The target was a DUF2018 domain-containing protein from an unclassified Helicobacter.

Target sequence: MDIFDELFSSEPMEHLVKILQNASPRAIQNTLDVFFSEYAALSILVEENNLEDKILESKSNDKVKTFKQDLAIRLMSDILSQGD

Starting nanobody, numbered sequentially along the chain: QVQLVESGGGVVQTGDSLMLSCTVSGHIDNIIIVGWFRQTPRKQREFVAAITGLTGYTIYGNSVKGRFTVSRDNAKNMVYLRMNSLKPEDTAVYFCAVEQNLEDPDDLGGVSSYWGQGTQVTVSS

The two are predicted to dock like this:
Amino acid sequence: MDIFDELFSSEPMEHLVKILQNASPRAIQNTLDVFFSEYAALSILVEENNLEDKILESKSNDKVKTFKQDLAIRLMSDILSQGD
Amino acid sequence: QVQLVESGGGVVQTGDSLMLSCTVSGHIDNIIIVGWFRQTPRKQREFVAAITGLTGYTIYGNSVKGRFTVSRDNAKNMVYLRMNSLKPEDTAVYFCAVEQNLEDPDDLGGVSSYWGQGTQVTVSS
């Protein structure tokens, strides 16, 4: 719980890096497997709907930074929930 | 910049439920996460629960998981903490907090955090 006690003190990515440095390889692997499965599913939908060109447009969306922060927080939570 | 006002604290009995509210106002764009911390005189401030600004992902501290629920109402800019099955150990001043991106188009900006004044929750035996 000490990591979450400091959650609001700096960039979420900084906290995720600290967690990755100290987490078990199995917790990291399980978390990344879930994330990569979701990313692959999204990529398939993008290809099936011919949306590849829209990705470049979406990258300029003001919300991209906040989405990355949201994901970092989710990954931290998923890693820590595995019993460490 | 961002103002946070907590409400809903009070004195309750062991086993009771209570809901805290946090009104978030001011410049509320680019909020990363909003959450609850609690402080007793004898311990360092403890993370309780939080909800992310964009997708609404929730996180709970181990001591409250299963008993407390954090939620939000974006139309009212409110964040809630519903506390069930309260114990004397939950007695504390509860603070609402937010982390927000500083406006910087180059992604080189930092973050800023804001805190409310706190609301007392006292759980009697």

Every structure and binding outcome described here was predicted by computation, not measured.

The first mutant combined L54->F and Y57->T in CDR2 with E99->L and V111->T in CDR3. Predicted affinity was higher, and it became the current lead. F54 kept leucine's contacts with target T66 and F67, reached K63 and D70, and hydrogen-bonded to D70 through its backbone. L99 exchanged glutamate's hydrogen bond to the target S10 backbone for contact with P12, staying against F8. T57 retained only target R74, giving up tyrosine's bonds to S77 and D78, while T111 kept E11 but left S10. Better nonpolar coverage may have outweighed the lost bonds, though no single replacement could be credited.

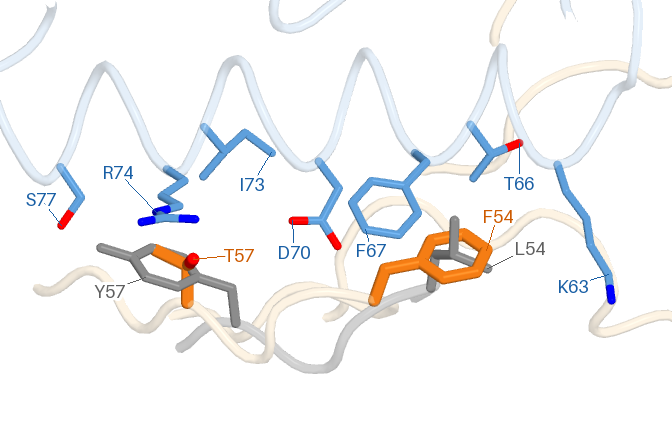
Replacements L54->F and Y57->T near target F67, D70 and R74, with old side chains gray, new ones orange and target residues blue. Each close-up shows one of several predicted models, with close polar atoms joined by dashes; the description keeps to bonds found in a majority of the models.

With T111->H in CDR3, the modelled interaction got weaker. Histidine touched target S10 as well as the E11 that threonine already met, so the contacts did not explain the decline. T111 stayed.

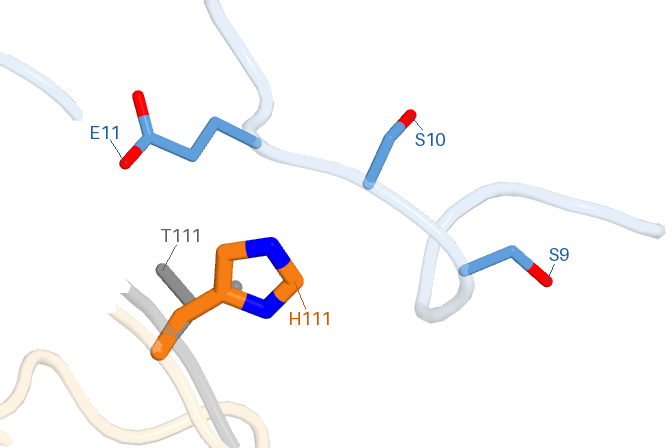
T111->H beside target S9, S10 and E11.

G53->S in CDR2 gave higher predicted affinity, and this mutant became the current lead. Serine kept glycine's backbone hydrogen bond to target D70, while binder I32 gained contact with target T66 and binder T55 with target R74. Being less flexible than glycine, serine may have steadied the loop against the helix.

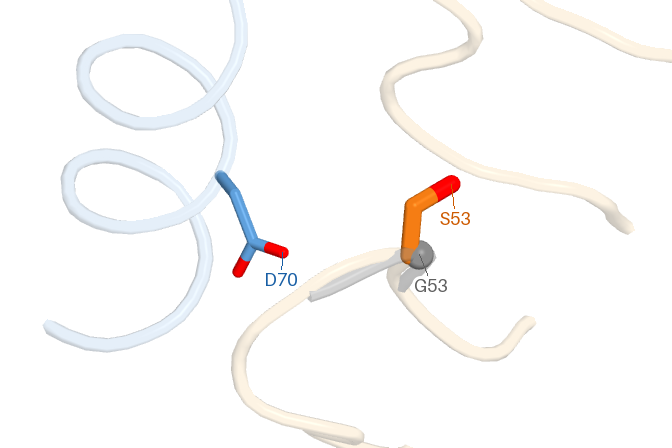
G53->S with target D70.

The next mutant carried I31->Q, S53->N, A97->F and D104->L. Its predicted affinity was much lower than the current lead's. Q31 still only grazed target T66, N53 kept the backbone bond to D70, F97 met F8 as alanine had, and L104 lost a faint contact with K65. Framework F47 moved its backbone bond from target D5 to D2. Crowding by the larger F97 was one possible cause, but the contacts gave no clear answer.

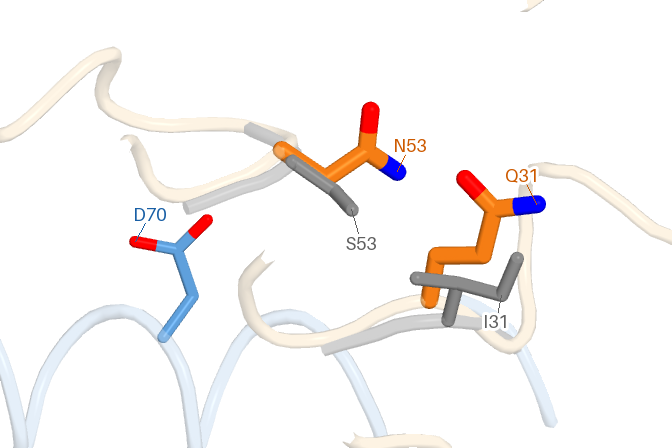
S53->N and I31->Q, shown with target D70.

Combining T52->L, F54->D, E103->D and G110->R made the modelled interaction far weaker, and the complex could not be placed reliably. In the current lead, T52 hydrogen-bonded to target D70, F54 covered the helix beside it, and the G110 backbone bonded to E11. Leucine has no hydroxyl, and aspartate at 54 would bring like charge near D70. Either could have contributed.

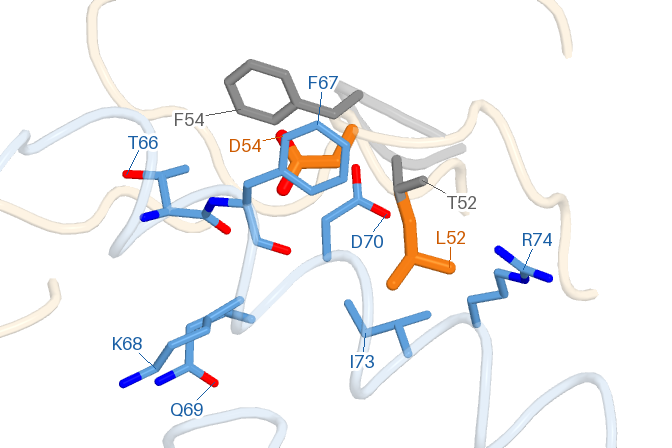
F54->D and T52->L laid onto the earlier design's pose, near target F67, D70 and I73.

Predicted affinity was much lower after T55->H in CDR2. Histidine preserved threonine's hydrogen bonds to target D70 and its contacts with F67 and R74, and added L71. However, binder I32 lost target T66 and binder F54 lost K63, suggesting that the ring disturbed how its neighbours sat.

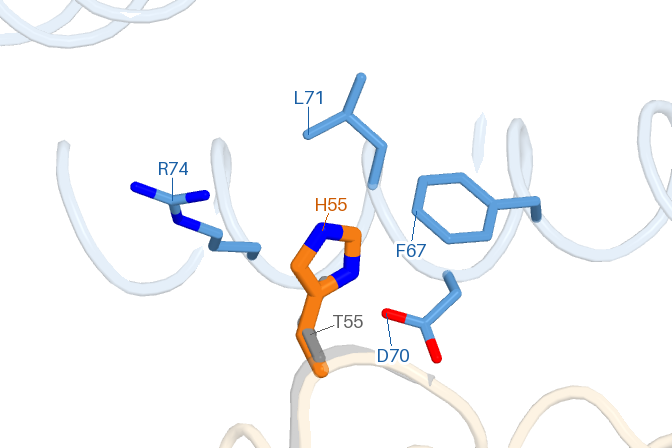
T55->H among target F67, D70, L71 and R74.

I31->H, I32->V, T57->L and N101->D together gave a far weaker modelled interaction, with no dependable binding arrangement. I32 had spanned target P12, T66 and Q69, T57 had rested against R74, and N101 against T66. Shortening I32 or adding charge at 101 might have hurt, but the effects could not be separated.

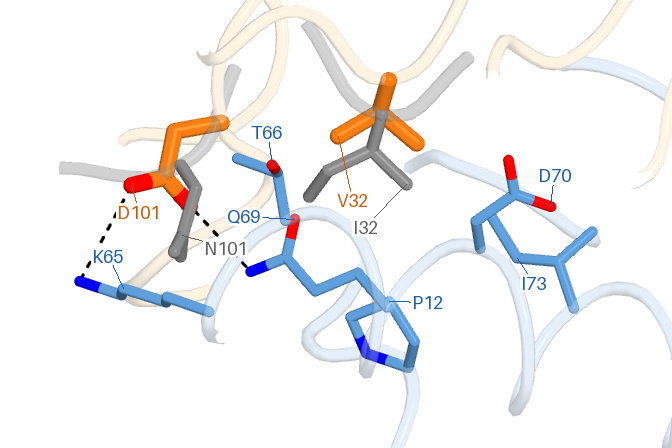
I32->V and N101->D near target P12, T66 and Q69.

F54->N alone left predicted affinity much lower and the binder's position uncertain. The phenylalanine had lain across target K63, T66, F67 and D70. A small polar amide presumably could not replace that broad nonpolar surface, even though its backbone could in principle still bond to D70.

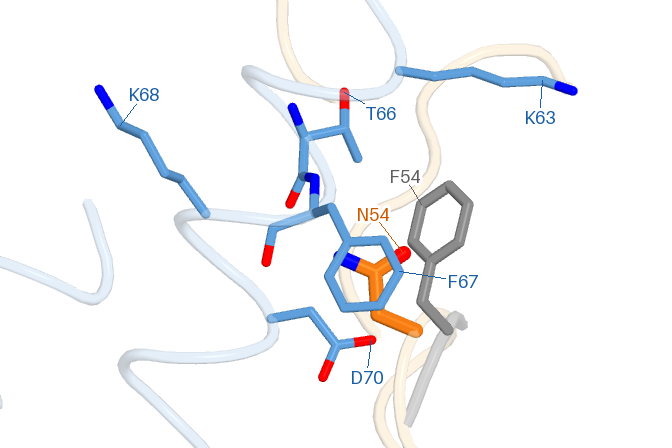
F54->N laid onto the earlier design's pose, beside target K63, T66, F67 and D70.

For the mutant with V34->T, T55->S, N101->S and P105->I, the modelled interaction was weaker. S55 kept the hydrogen bonds to target D70 but lost threonine's packing against F67, D70 and R74, which hinted at a role for the methyl group. Binder I32 and F54 also lost target T66 and K63, respectively. T34 and S101 changed little, and a new backbone bond from I105 to target K65 did not rescue the combination.

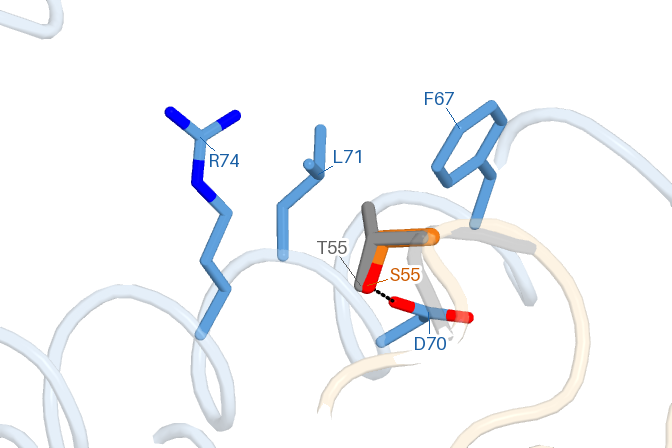
T55->S near target F67, D70 and R74.

I59->M, L99->V, N101->Q and G109->N were tried together, and predicted affinity came out much lower. M59 retained target F4 and I73, and both Q101 and N109 formed hydrogen bonds to Q69. Yet the shorter V99 no longer reached target P12, binder I32 also lost it, and binder D107 came close to the like charge of target E11. The new polar contacts may have been poor compensation for uncovering P12.

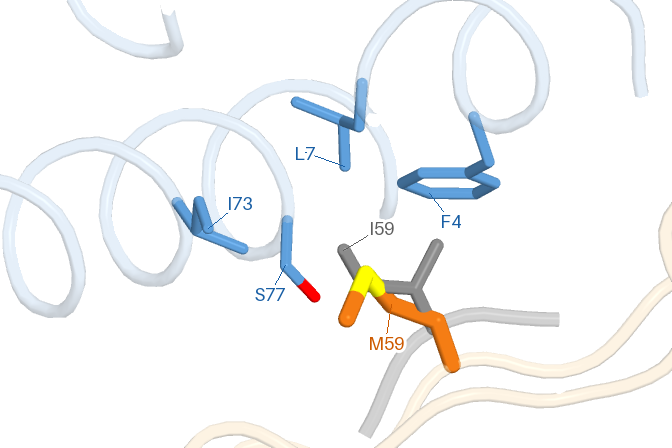
I59->M with target F4, L7, I73 and S77.

The CDR2 replacement T57->D made the modelled interaction much weaker. Aspartate touched target R74, as threonine had, but formed no salt bridge. Binder T52 and T55 lost their side-chain hydrogen bonds to target D70, and T55 left R74. A further negative charge near D70 probably unsettled this network.

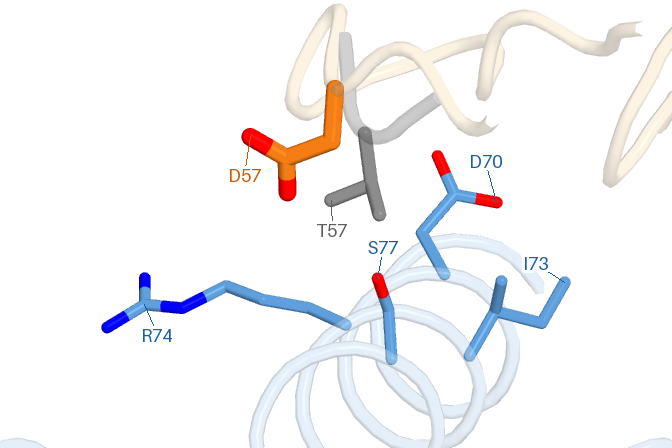
T57->D near target D70, I73, R74 and S77.

When I59->F was made in CDR2, predicted affinity was far lower. The ring kept isoleucine's contacts with target F4 and I73 and extended to S77. Meanwhile binder F47 lost its backbone bond to target D5, I32 lost T66, and T55 lost F67. The extra bulk may have nudged the binder out of its close fit.

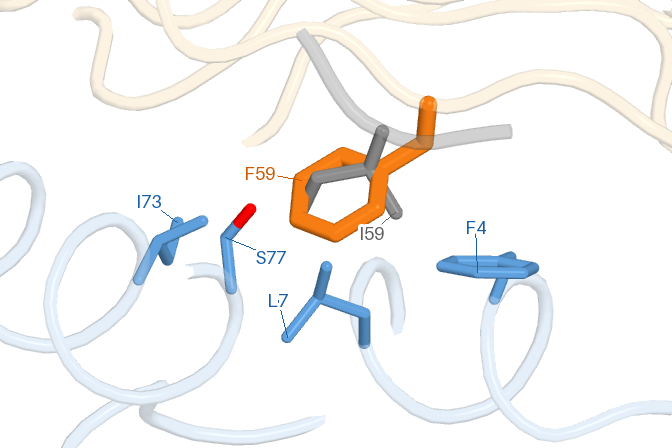
I59->F with target F4, L7, I73 and S77.

A CDR3 mutant bearing V98->F, L99->F, E103->L and P105->R showed a much weaker modelled interaction. F99 stayed against target F8 but met S10 in place of P12, which binder I32 lost too. F98 remained marginal to target F8, L103 gained firmer contact with D62, and R105 found no consistent partner. Loss of P12 again accompanied a decline, although the cause was not isolated.

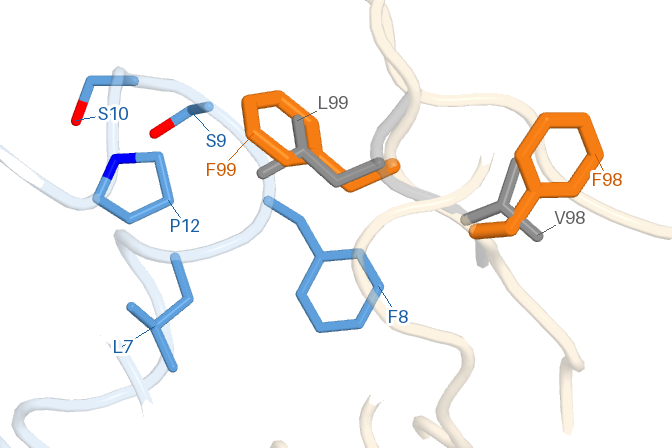
L99->F and V98->F near target F8, S10 and P12.

I33->N in CDR1 resulted in much lower predicted affinity. Isoleucine had sat against target F8 and I73, whereas asparagine only brushed them and D70. The binder shifted, with framework F37 and F47 gaining contacts near the target's N terminus and I32 losing P12, T66 and Q69. This suggested that a nonpolar side chain at 33 anchored the orientation.

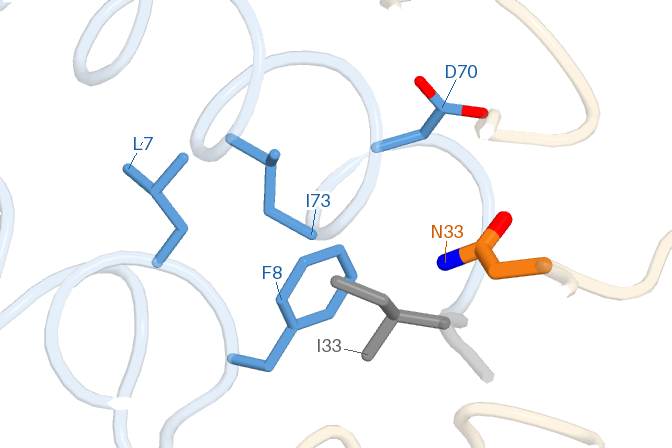
I33->N near target F8, D70 and I73.

The modelled interaction was also far weaker with I32->Y in CDR1. Tyrosine kept target P12, T66 and Q69 and added I73, but binder F54 lost target K63, L99 lost P12, and T111 lost E11. The ring seemed too large to fit without displacing the other loops.

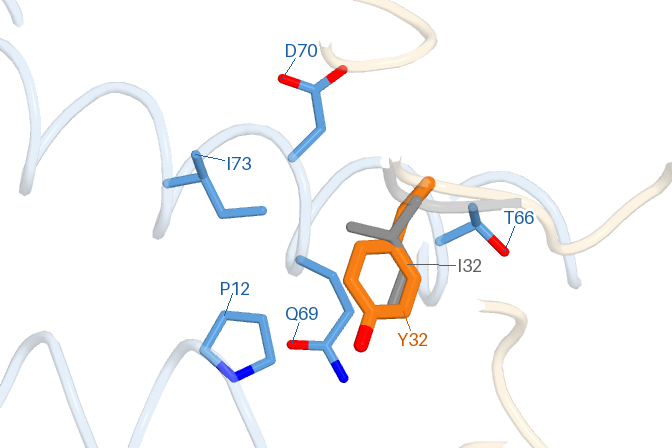
I32->Y among target P12, T66, Q69 and I73.

N101->S in CDR3 left predicted affinity essentially unchanged. Serine hydrogen-bonded to target T66 where asparagine had simply rested against it, so either small polar residue appeared acceptable. The current lead kept N101.

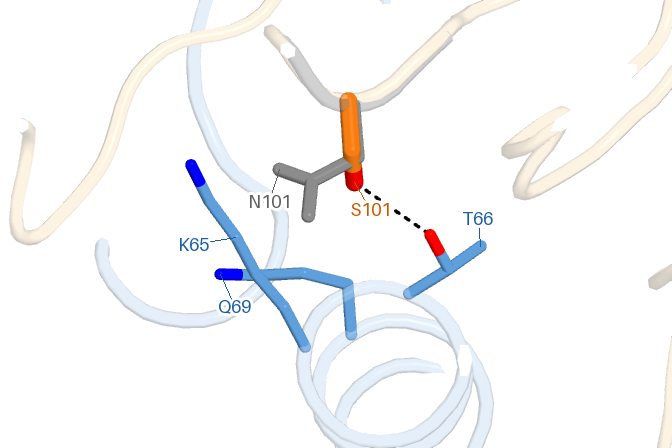
N101->S beside target K65, T66 and Q69.

With G35->E, F54->H, T55->R and S113->D, the modelled interaction became much weaker and no trustworthy complex emerged. The mutant replaced both the phenylalanine and the threonine that lay against target F67 and D70. It also put acidic groups at positions that had skimmed the nonpolar target F8. Any of these might have been responsible.

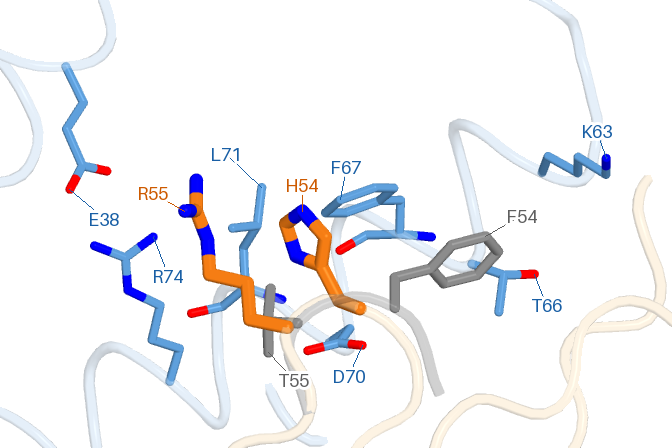
T55->R and F54->H laid onto the earlier design's pose, near target F67, D70 and R74.

I33->K in CDR1 gave far lower predicted affinity, with no well-defined placement on the target. Lysine would put a charge where isoleucine had met target F8 and I73. As with asparagine, the likely problem was polar chemistry at a nonpolar site.

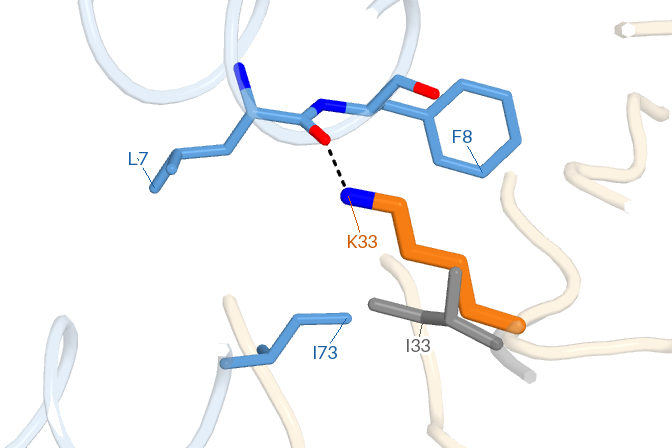
I33->K near target L7, F8 and I73.

The best design overall carried G53->S, L54->F, Y57->T, E99->L and V111->T. Its predicted affinity was much higher than that of the starting nanobody, although its modelled interface was only moderately confident.

Final sequence: QVQLVESGGGVVQTGDSLMLSCTVSGHIDNIIIVGWFRQTPRKQREFVAAITSFTGTTIYGNSVKGRFTVSRDNAKNMVYLRMNSLKPEDTAVYFCAVLQNLEDPDDLGGTSSYWGQGTQVTVSS

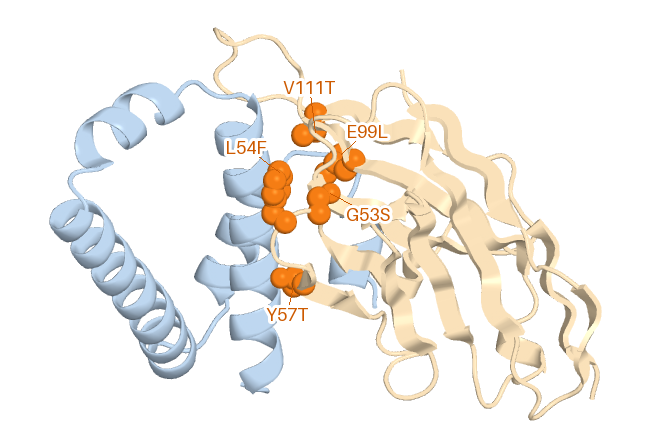
The whole final complex, with the target pale blue, the binder pale orange and side chains that differ from the start as orange spheres.

The predictions favored a binder that covered the target's F4, F8, P12 and I73 with closely fitting nonpolar side chains. Binder I33 met target F8 and I73, I59 met F4 and I73, and I32 and L99 shared P12, supported by framework F37 and F47 near the target's N terminus. Around target D70, the predictions favored neutral hydrogen-bond donors: the hydroxyls of binder T52 and T55 and the backbone of positions 53 to 55. They preferred serine to glycine at binder position 53, a large nonpolar ring at 54 against target T66 and F67, and an uncharged threonine at 57 beside target R74. Binder position 101 accepted either asparagine or serine.

The changes to avoid, on these predictions, were polar or charged residues at binder position 33, a small polar residue at 54, an acid at 57, and rings at 32, 55, 59 or 111. Those rings each touched more of the target yet lowered predicted affinity, so preserving the fit of the neighbouring residues appeared to matter more than extending any one side chain's reach.